# Designing a minibinder for a putative quinol monooxygenase

The target is a putative quinol monooxygenase from Kiloniellaceae.

Target sequence: MLWISAGIEVQDHAEIERARTELEKLVAATQHEPDCFKFEILQNIEKPQCFTLWECWADADALKAHFETTHTKAYLALGLTEVNYIERLESCAGGAMEQAA

Starting binder sequence: GSEEEESSSIRKLRVKTSAGVTVRGSMEIYFGSKNEREARRRNIQNLNQFFDYFDAEYIEIKDPDGNVTRITAEEFEEIFEKHEKEEAAAAQ

Predicted starting complex, target first:
């Protein structure tokens, strides 16, 4: 499983509420992707133009497929946010222990 | 006060994914005349996160003067491998 913590920032502060609405639509659509295990958007309390994406994908191919979807391309085409940082993460201590089945 | 041996600035990125989408980004790029190795290490690590997350074909970095540097996935892979070899040799 591939975990992601990424930061995005709305560039025009007048569009923060619109960006929040469009991000909610992206989250809802992303839940239907079969290999998406988590896709959440969290807004920074002190910097409302900043959002954290919390993601979990089956693997890197699932993440690649996410960027190929029409709902992801449509959001990116709006040009509302920039990606400020990305952290690709794995579980500590094997939280997804290998199973015999 | 503080010695600003290491400086940084925010650079705008345009990331071309292998799916053909252009994504806007930014990253801190570090400059250090006395800490050039550490600055390069940080920049390489940060770029690697963008290349791998987006499965990028290339990344363009725009400086404040409007100059654009394009780094392809293949060029970055060579940079990253050289960096890893140099770090391994220094640590022996």
């Amino acid at each position: 499983m591939l975990w992601i913590s990424a930061g995005i920032e709305v560039q025009d502060h007048a569009e923060i509420e619109r960006a929040r609405t469009e991000l909610e639509k992206l989250v809802a659509a992303t839940q239907h992707e079969p290999d998406c295990f988590k896709f959440e958007i969290l807004q920074n309390i002190e910097k409302p133009q900043c959002f954290t994406l919390w993601e979990c994908w089956a693997d890197a191919d699932a993440l690649k497929a996410h960027f190929e979807t029409t709902h992801t391309k449509a959001y990116l085409a709006l040009g509302l946010t920039e990606v400020n940082y990305i952290e690709r993460l794995e579980s500590c201590a094997g939280g997804a222990m290998e199973q015999a089945a | 006060g503080s010695e600003e041996e290491e400086s940084s600035s925010i650079r705008k990125l345009r990331v071309k994914t292998s799916a053909g989408v252009t994504v806007r980004g930014s990253m801190e790029i570090y400059f250090g005349s006395k800490n050039e190795r550490e600055a390069r290490r940080r920049n390489i690590q940060n770029l690697n996160q963008f290349f791998d997350y987006f499965d990028a074909e290339y990344i363009e970095i725009k400086d404040p003067d409007g100059n654009v540097t394009r780094i392809t996935a293949e060029e970055f892979e060579e940079i990253f491998e050289k960096h890893e070899k140099e770090e391994a040799a220094a640590a022996q």

All structures and binding effects described here are computed, and none has been measured.

## The first helix and the neighbouring strand

What is the expected outcome of R24Y+Y53F+D55M, with the starting design as the template? Probably diminished binding, so the template stays. On binder strand 2, Tyr24 keeps the backbone hydrogen bond to target Val83 and adds contact with Glu82. On binder helix 1, Phe53 still rests against target Ile4, Leu63, Phe67 and Ile86, but lacks the hydroxyl that bonds to target Glu55. In the following loop, Met55 trades a salt bridge with target Lys64 for packing against Leu63 and Lys64. Either lost polar link could contribute.

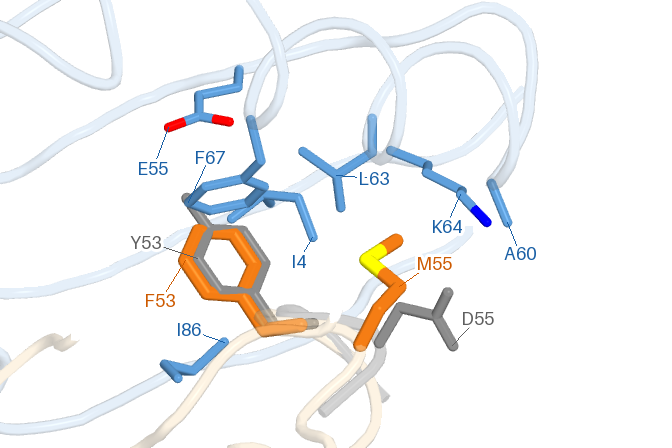
Y53F and D55M near target Glu55, Leu63, Lys64 and Phe67, with old side chains in gray, new ones in orange and target residues in blue. Throughout, dashed lines are the polar contacts of just the one model drawn; the description keeps to bonds found in a majority of the models.

Does Y53N make this a weaker binder? Yes, it is predicted to be weaker, and the template stands. Tyr53 reaches across a hydrophobic patch to target Glu55, whereas the short, polar asparagine retains only target Ile86. Binder Gln49 also loses its hydrogen bond to target Arg88. Leaving the patch uncovered is the likely cost.

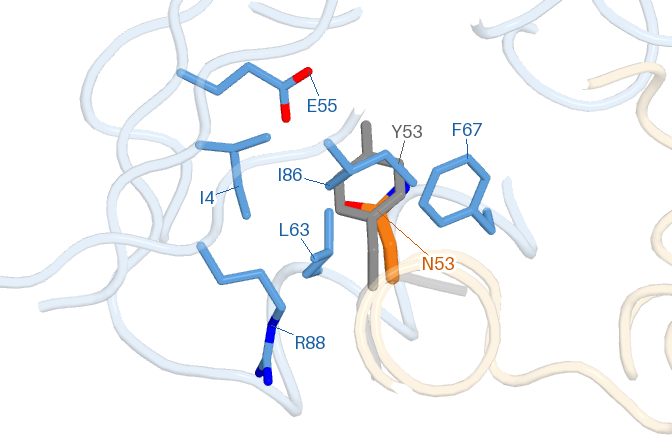
Y53N with target Ile4, Glu55, Leu63, Phe67 and Ile86.

How is predicted binding affected by V23L? It isn't, really, and the substitution is left out. Both valine and leucine at this strand 2 position lie against target Leu76, so either seems to suit that nonpolar surface. New hydrogen bonds elsewhere, including one from binder Arg24 to the backbone of target Gly79, bring no evident benefit.

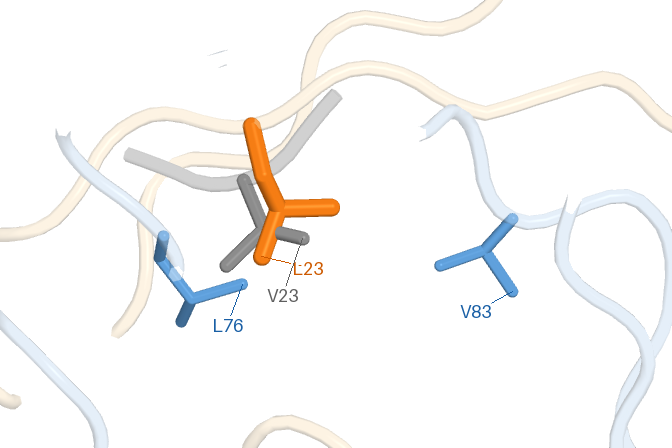
V23L beside target Leu76 and Val83.

Is the K12Y+N48D+F54R variant expected to bind less well than the template? Yes, much weaker binding is predicted, with no reliable bound arrangement, and the variant is dropped. In the template, Lys12 on strand 1 forms a salt bridge with target Glu82, Asn48 only grazes target Arg88, and Phe54 nestles against target Phe67, Val83 and Ile86. Removing the bridging charge or putting arginine in a greasy site could each do harm, but this trial cannot separate the substitutions.

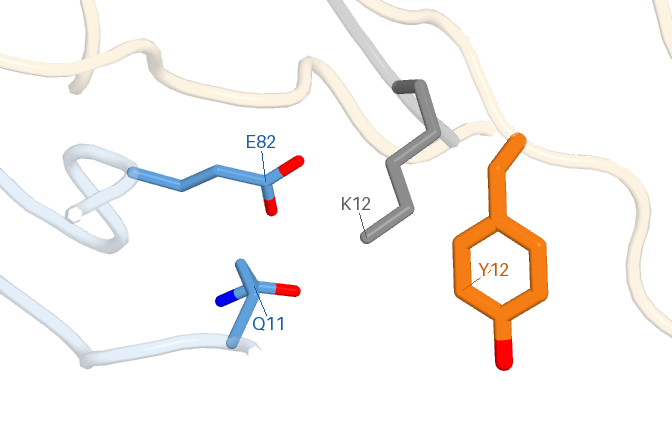
K12Y near target Gln11 and Glu82, with the variant laid onto the template's pose.

What is the expected outcome of Y53L? Probably a large loss of binding, so Tyr53 stays. Leucine touches target Leu63 and Ile86 but misses Ile4, Phe67 and Glu55. Binder Phe54 also slips off target Val83, and binder Gln49 loses its bond to Arg88. Hydrophobicity alone apparently cannot replace tyrosine's reach and hydroxyl.

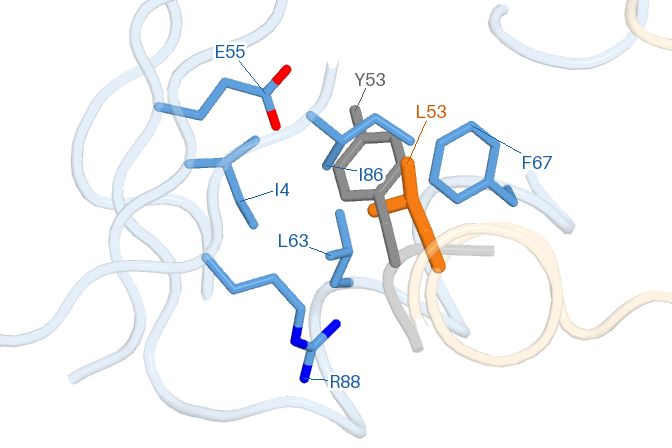
Y53L with target Ile4, Glu55, Leu63, Phe67 and Ile86.

Does Y53V weaken the binder? Yes, in the prediction, and it is set aside. Valine meets target Leu63, Ile86 and Arg88 but likewise falls short of Ile4, Phe67 and Glu55, and binder Phe54 again leaves Val83. The contacts do not explain why valine and asparagine cost less than leucine.

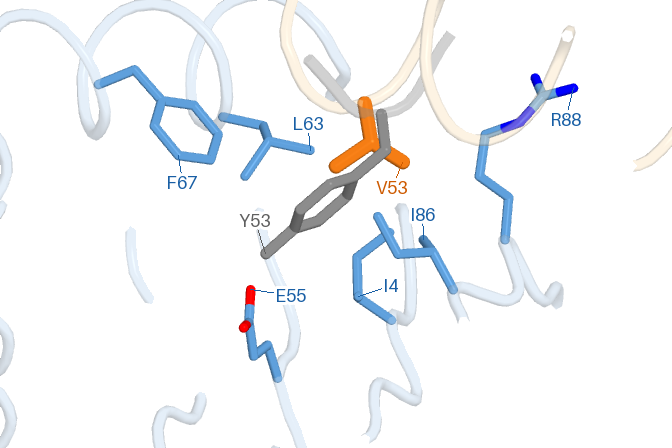
Y53V with target Leu63, Phe67, Ile86 and Arg88.

How does D55E affect modelled binding? Hardly at all, so the template keeps aspartate. The longer glutamate preserves the salt bridge to target Lys64 and also lies along that side chain, while binder Phe54 loses touch with target Val83. This loop position seems to accept either acid.

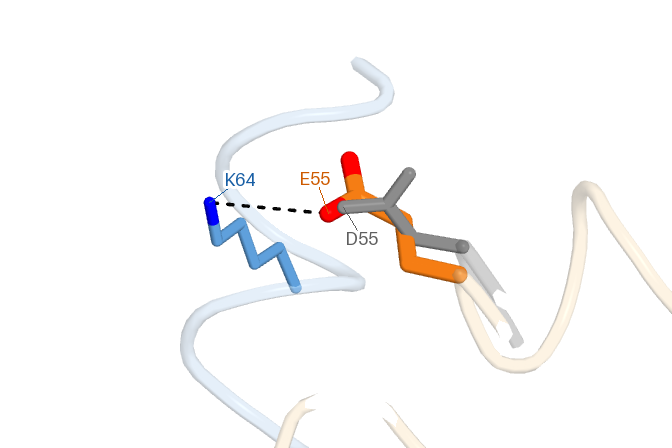
D55E beside target Lys64.

## In and around the binder's sheet

Is the V15I variant expected to bind less well than the template? No, better binding is predicted, and this variant becomes the template. Neither side chain at this strand 1 position makes lasting contact with the target. Binder Arg24 gains the hydrogen bond to target Gly79, but that also appears with V23L and Y53L, so it is a poor explanation. The larger isoleucine may improve packing within the binder, though the contacts cannot show this.

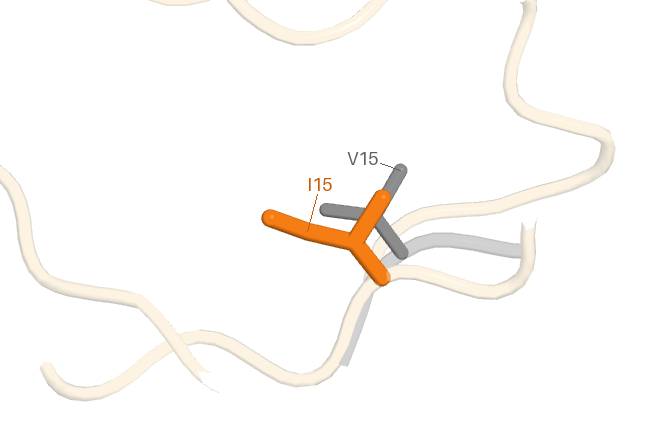
V15I, with no target residue close enough to be drawn.

What is the expected outcome of I29Y? Probably unchanged binding, and it is not adopted. Position 29 on strand 2 stays clear of the target with either residue, so the added ring and hydroxyl find no partner there.

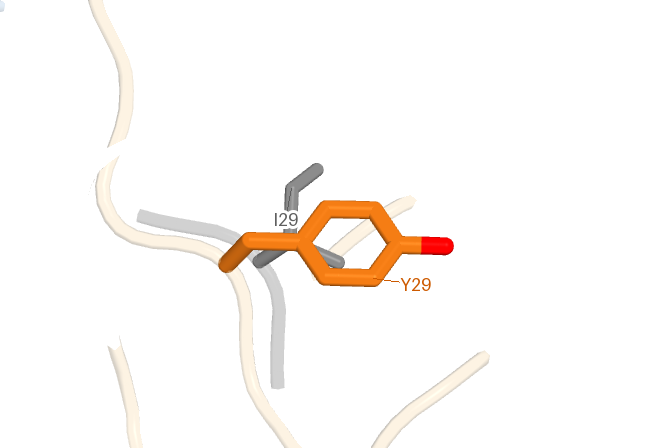
I29Y, with no target residue near enough to show.

Does G25R+S26I+N48Q make this a weaker binder? Yes, it is predicted to be far weaker, lacks a dependable pose and is discarded. In the template, Gly25 skims target Glu82 and Val83, while Ser26 hydrogen bonds to Glu82 and pairs backbone to backbone with Val83. Asn48 is marginal to the interface. Bulky side chains could disrupt this close meeting of strands, but no single substitution can be blamed.

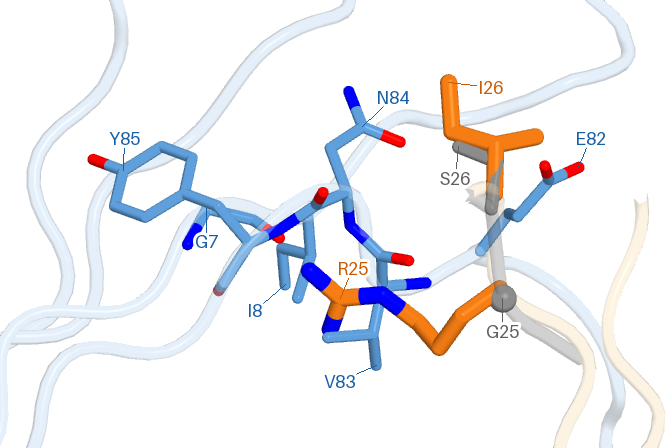
G25R and S26I near target Glu82, Val83, Asn84 and Tyr85, with the variant laid onto the template's pose.

How is predicted binding affected by G25A? Negatively, so glycine stays. Alanine's methyl group presses on target Val83, which glycine only brushes. An added contact need not help, and this one may crowd the backbone pairing made by binder residues 24 and 26.

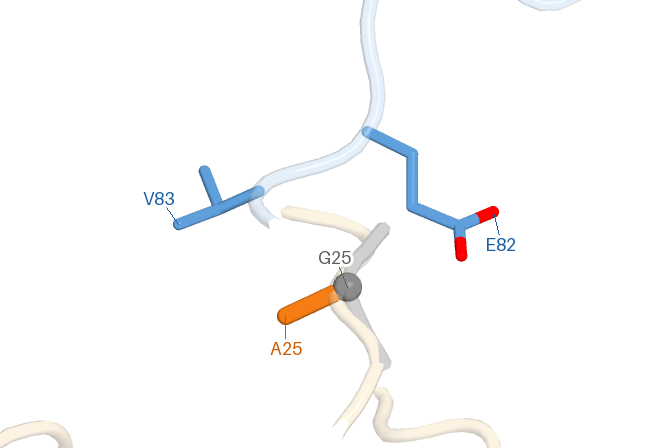
G25A beside target Glu82 and Val83.

## The helix face and its flanks

Is the A19G+Y53L+A88L variant expected to bind less well than the template? Yes, far weaker binding is predicted, and the template is retained. Binder loop residue 19 exchanges packing on target Glu68 for a backbone hydrogen bond to Lys73, while position 88 on helix 2 stays away from the target. Leu53 this time reaches target Ile4, Leu63, Phe67 and Ile86, but not Glu55, and binder Gln49 loses contacts with target Arg88. Y53L alone causes a large predicted loss in the starting design, so it may be sufficient here.

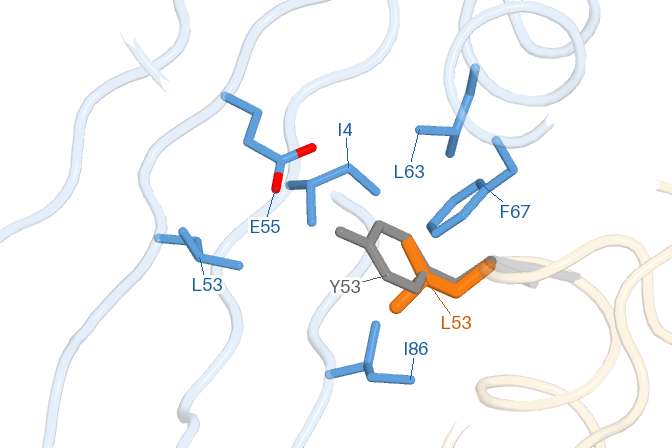
Y53L with target Ile4, Glu55, Leu63, Phe67 and Ile86.

What is the expected outcome of N48Q+F50I+Y53S? Probably greatly diminished binding, so none of these is kept. On helix 1, Gln48 makes no lasting target contact, and Ile50 gives up phenylalanine's hold on target Val83 and Ile86. Ser53 touches only target Ile86 and Arg88. Shrinking both aromatic residues plausibly strips away much of the hydrophobic interface, although their shares cannot be separated.

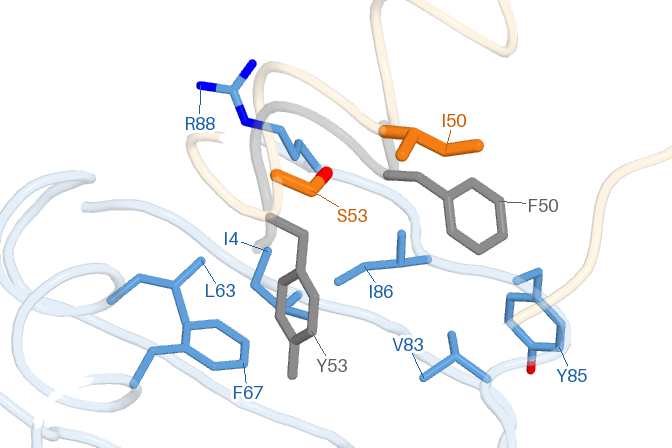
Y53S and F50I with target Phe67, Val83, Ile86 and Arg88.

Does S26E+Q49M+Y53R weaken the binder? Yes, severely by prediction, with no trustworthy pose, and the template is unchanged. The substitutions replace the small Ser26 at the strand pairing, remove the amide with which Gln49 bonds to target Arg88, and put a charge where Tyr53 covers nonpolar residues. The last fits the poor showing of other tyrosine replacements, but any of them may contribute.

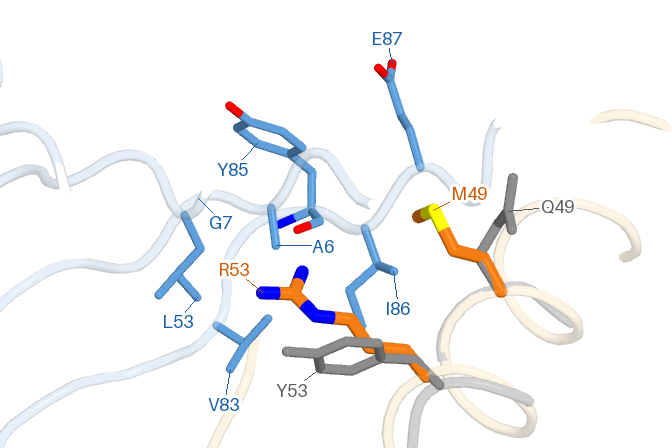
Y53R and Q49M near target Leu53, Val83, Tyr85 and Ile86, with the variant laid onto the template's pose.

How is computed binding affected by V21T+Q49H+Y53Q? Very negatively, and the variant, which has no convincing bound arrangement, is passed over. In the template, Val21 on strand 2 leans on target Lys73 and Leu76, and Gln49 engages target Ile86 and Arg88. Threonine adds polarity at the first site, histidine changes the shape at the second, and glutamine removes the ring at 53. Losing Tyr53 is again a suspect, without being isolated.

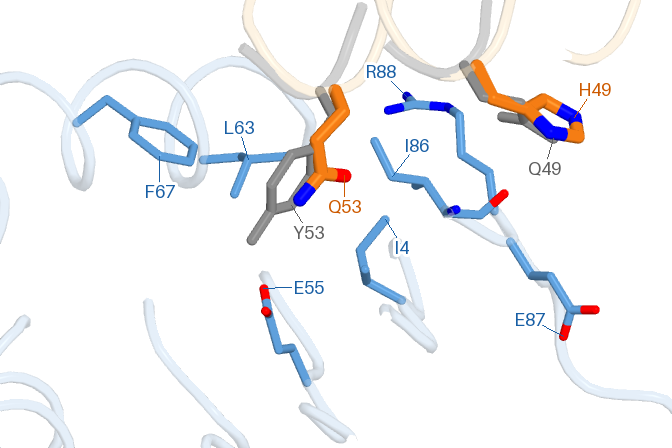
Y53Q and Q49H with target Glu55, Phe67, Ile86 and Arg88.

Is the V21A+Q49S+D52S variant expected to bind less well than the template? No, better binding is predicted, and this becomes the new template. Binder Ala21 keeps target Leu76 but releases Lys73. On helix 1, Ser49 keeps target Ile86 but loses the contacts with Arg88, while Ser52 still touches Arg88 without aspartate's salt bridge. Binder Arg24 also loses its bond to target Gly79. These losses do not explain the gain. Smaller side chains may let the aromatic residues settle more comfortably, but the credit belongs to the combination.

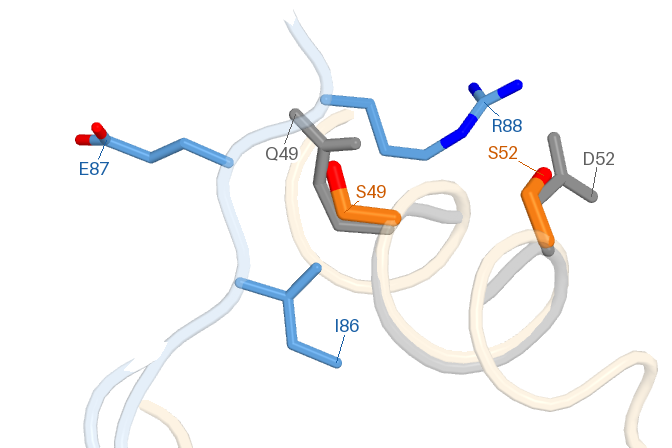
Q49S and D52S beside target Ile86, Glu87 and Arg88.

## Across the binder's strands

What is the expected outcome of I29Y on this template? Probably unchanged binding, so isoleucine remains. Position 29 again has no stable contact with the target. The bond from binder Arg24 to target Gly79 returns without apparent benefit.

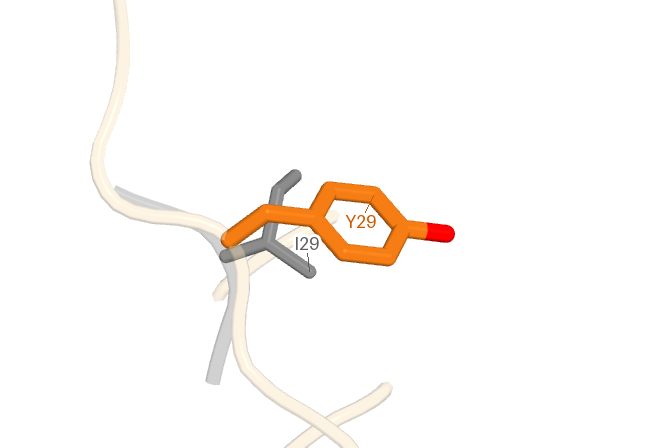
I29Y, with no target residue within drawing range.

Does K16L+I29Y+E57A make this a weaker binder? No, predicted binding is about the same, and the template stays. These positions, on binder strands 1, 2 and 3 respectively, make no persistent target contact before or after, which probably explains the tolerance. The Arg24 bond to target Gly79 appears here too.

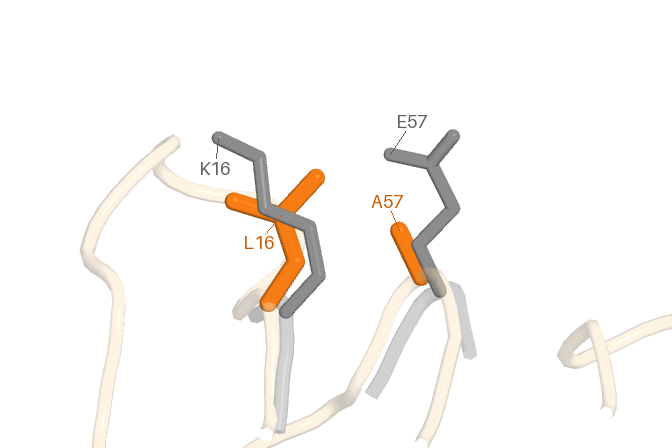
K16L and E57A, with no target residue close enough to be drawn.

## What the target wants from a binder

The best design carries V15I+V21A+Q49S+D52S. It is predicted to bind better than the starting design, with a confidently modelled interface.

Final binder sequence: GSEEEESSSIRKLRIKTSAGATVRGSMEIYFGSKNEREARRRNIQNLNSFFSYFDAEYIEIKDPDGNVTRITAEEFEEIFEKHEKEEAAAAQ

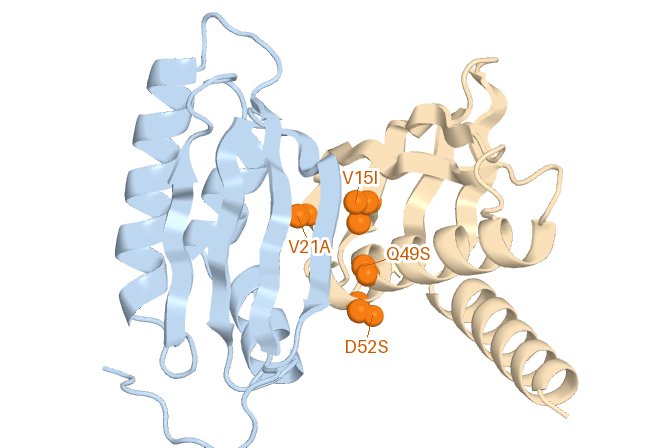
The whole final complex, with the target in pale blue, the binder in pale orange and side chains that differ from the start as orange spheres.

The predictions favor tyrosine at binder position 53, with its ring against target Ile4, Leu63, Phe67 and Ile86 and its hydroxyl bonded to target Glu55. Binder Phe50 and Phe54 extend this aromatic cover to target Val83, though neither is changed alone. Beside them, binder residues 24 and 26 pair with the backbone of Val83, and glycine is preferred to alanine between them.

Around this centre, the models keep binder Lys12 opposite target Glu82, accept either acid at binder 55 opposite target Lys64, and accept valine or leucine at binder 23 against target Leu76. They favor Ile15 away from the interface, and small residues at binder 21, 49 and 52 as a set, so polar bonds to target Arg88 appear dispensable. Changes at binder 16, 29 and 57 offer no predicted gain. Above all, the predictions argue against replacing Tyr53, crowding the paired strands or putting charge on the hydrophobic patch.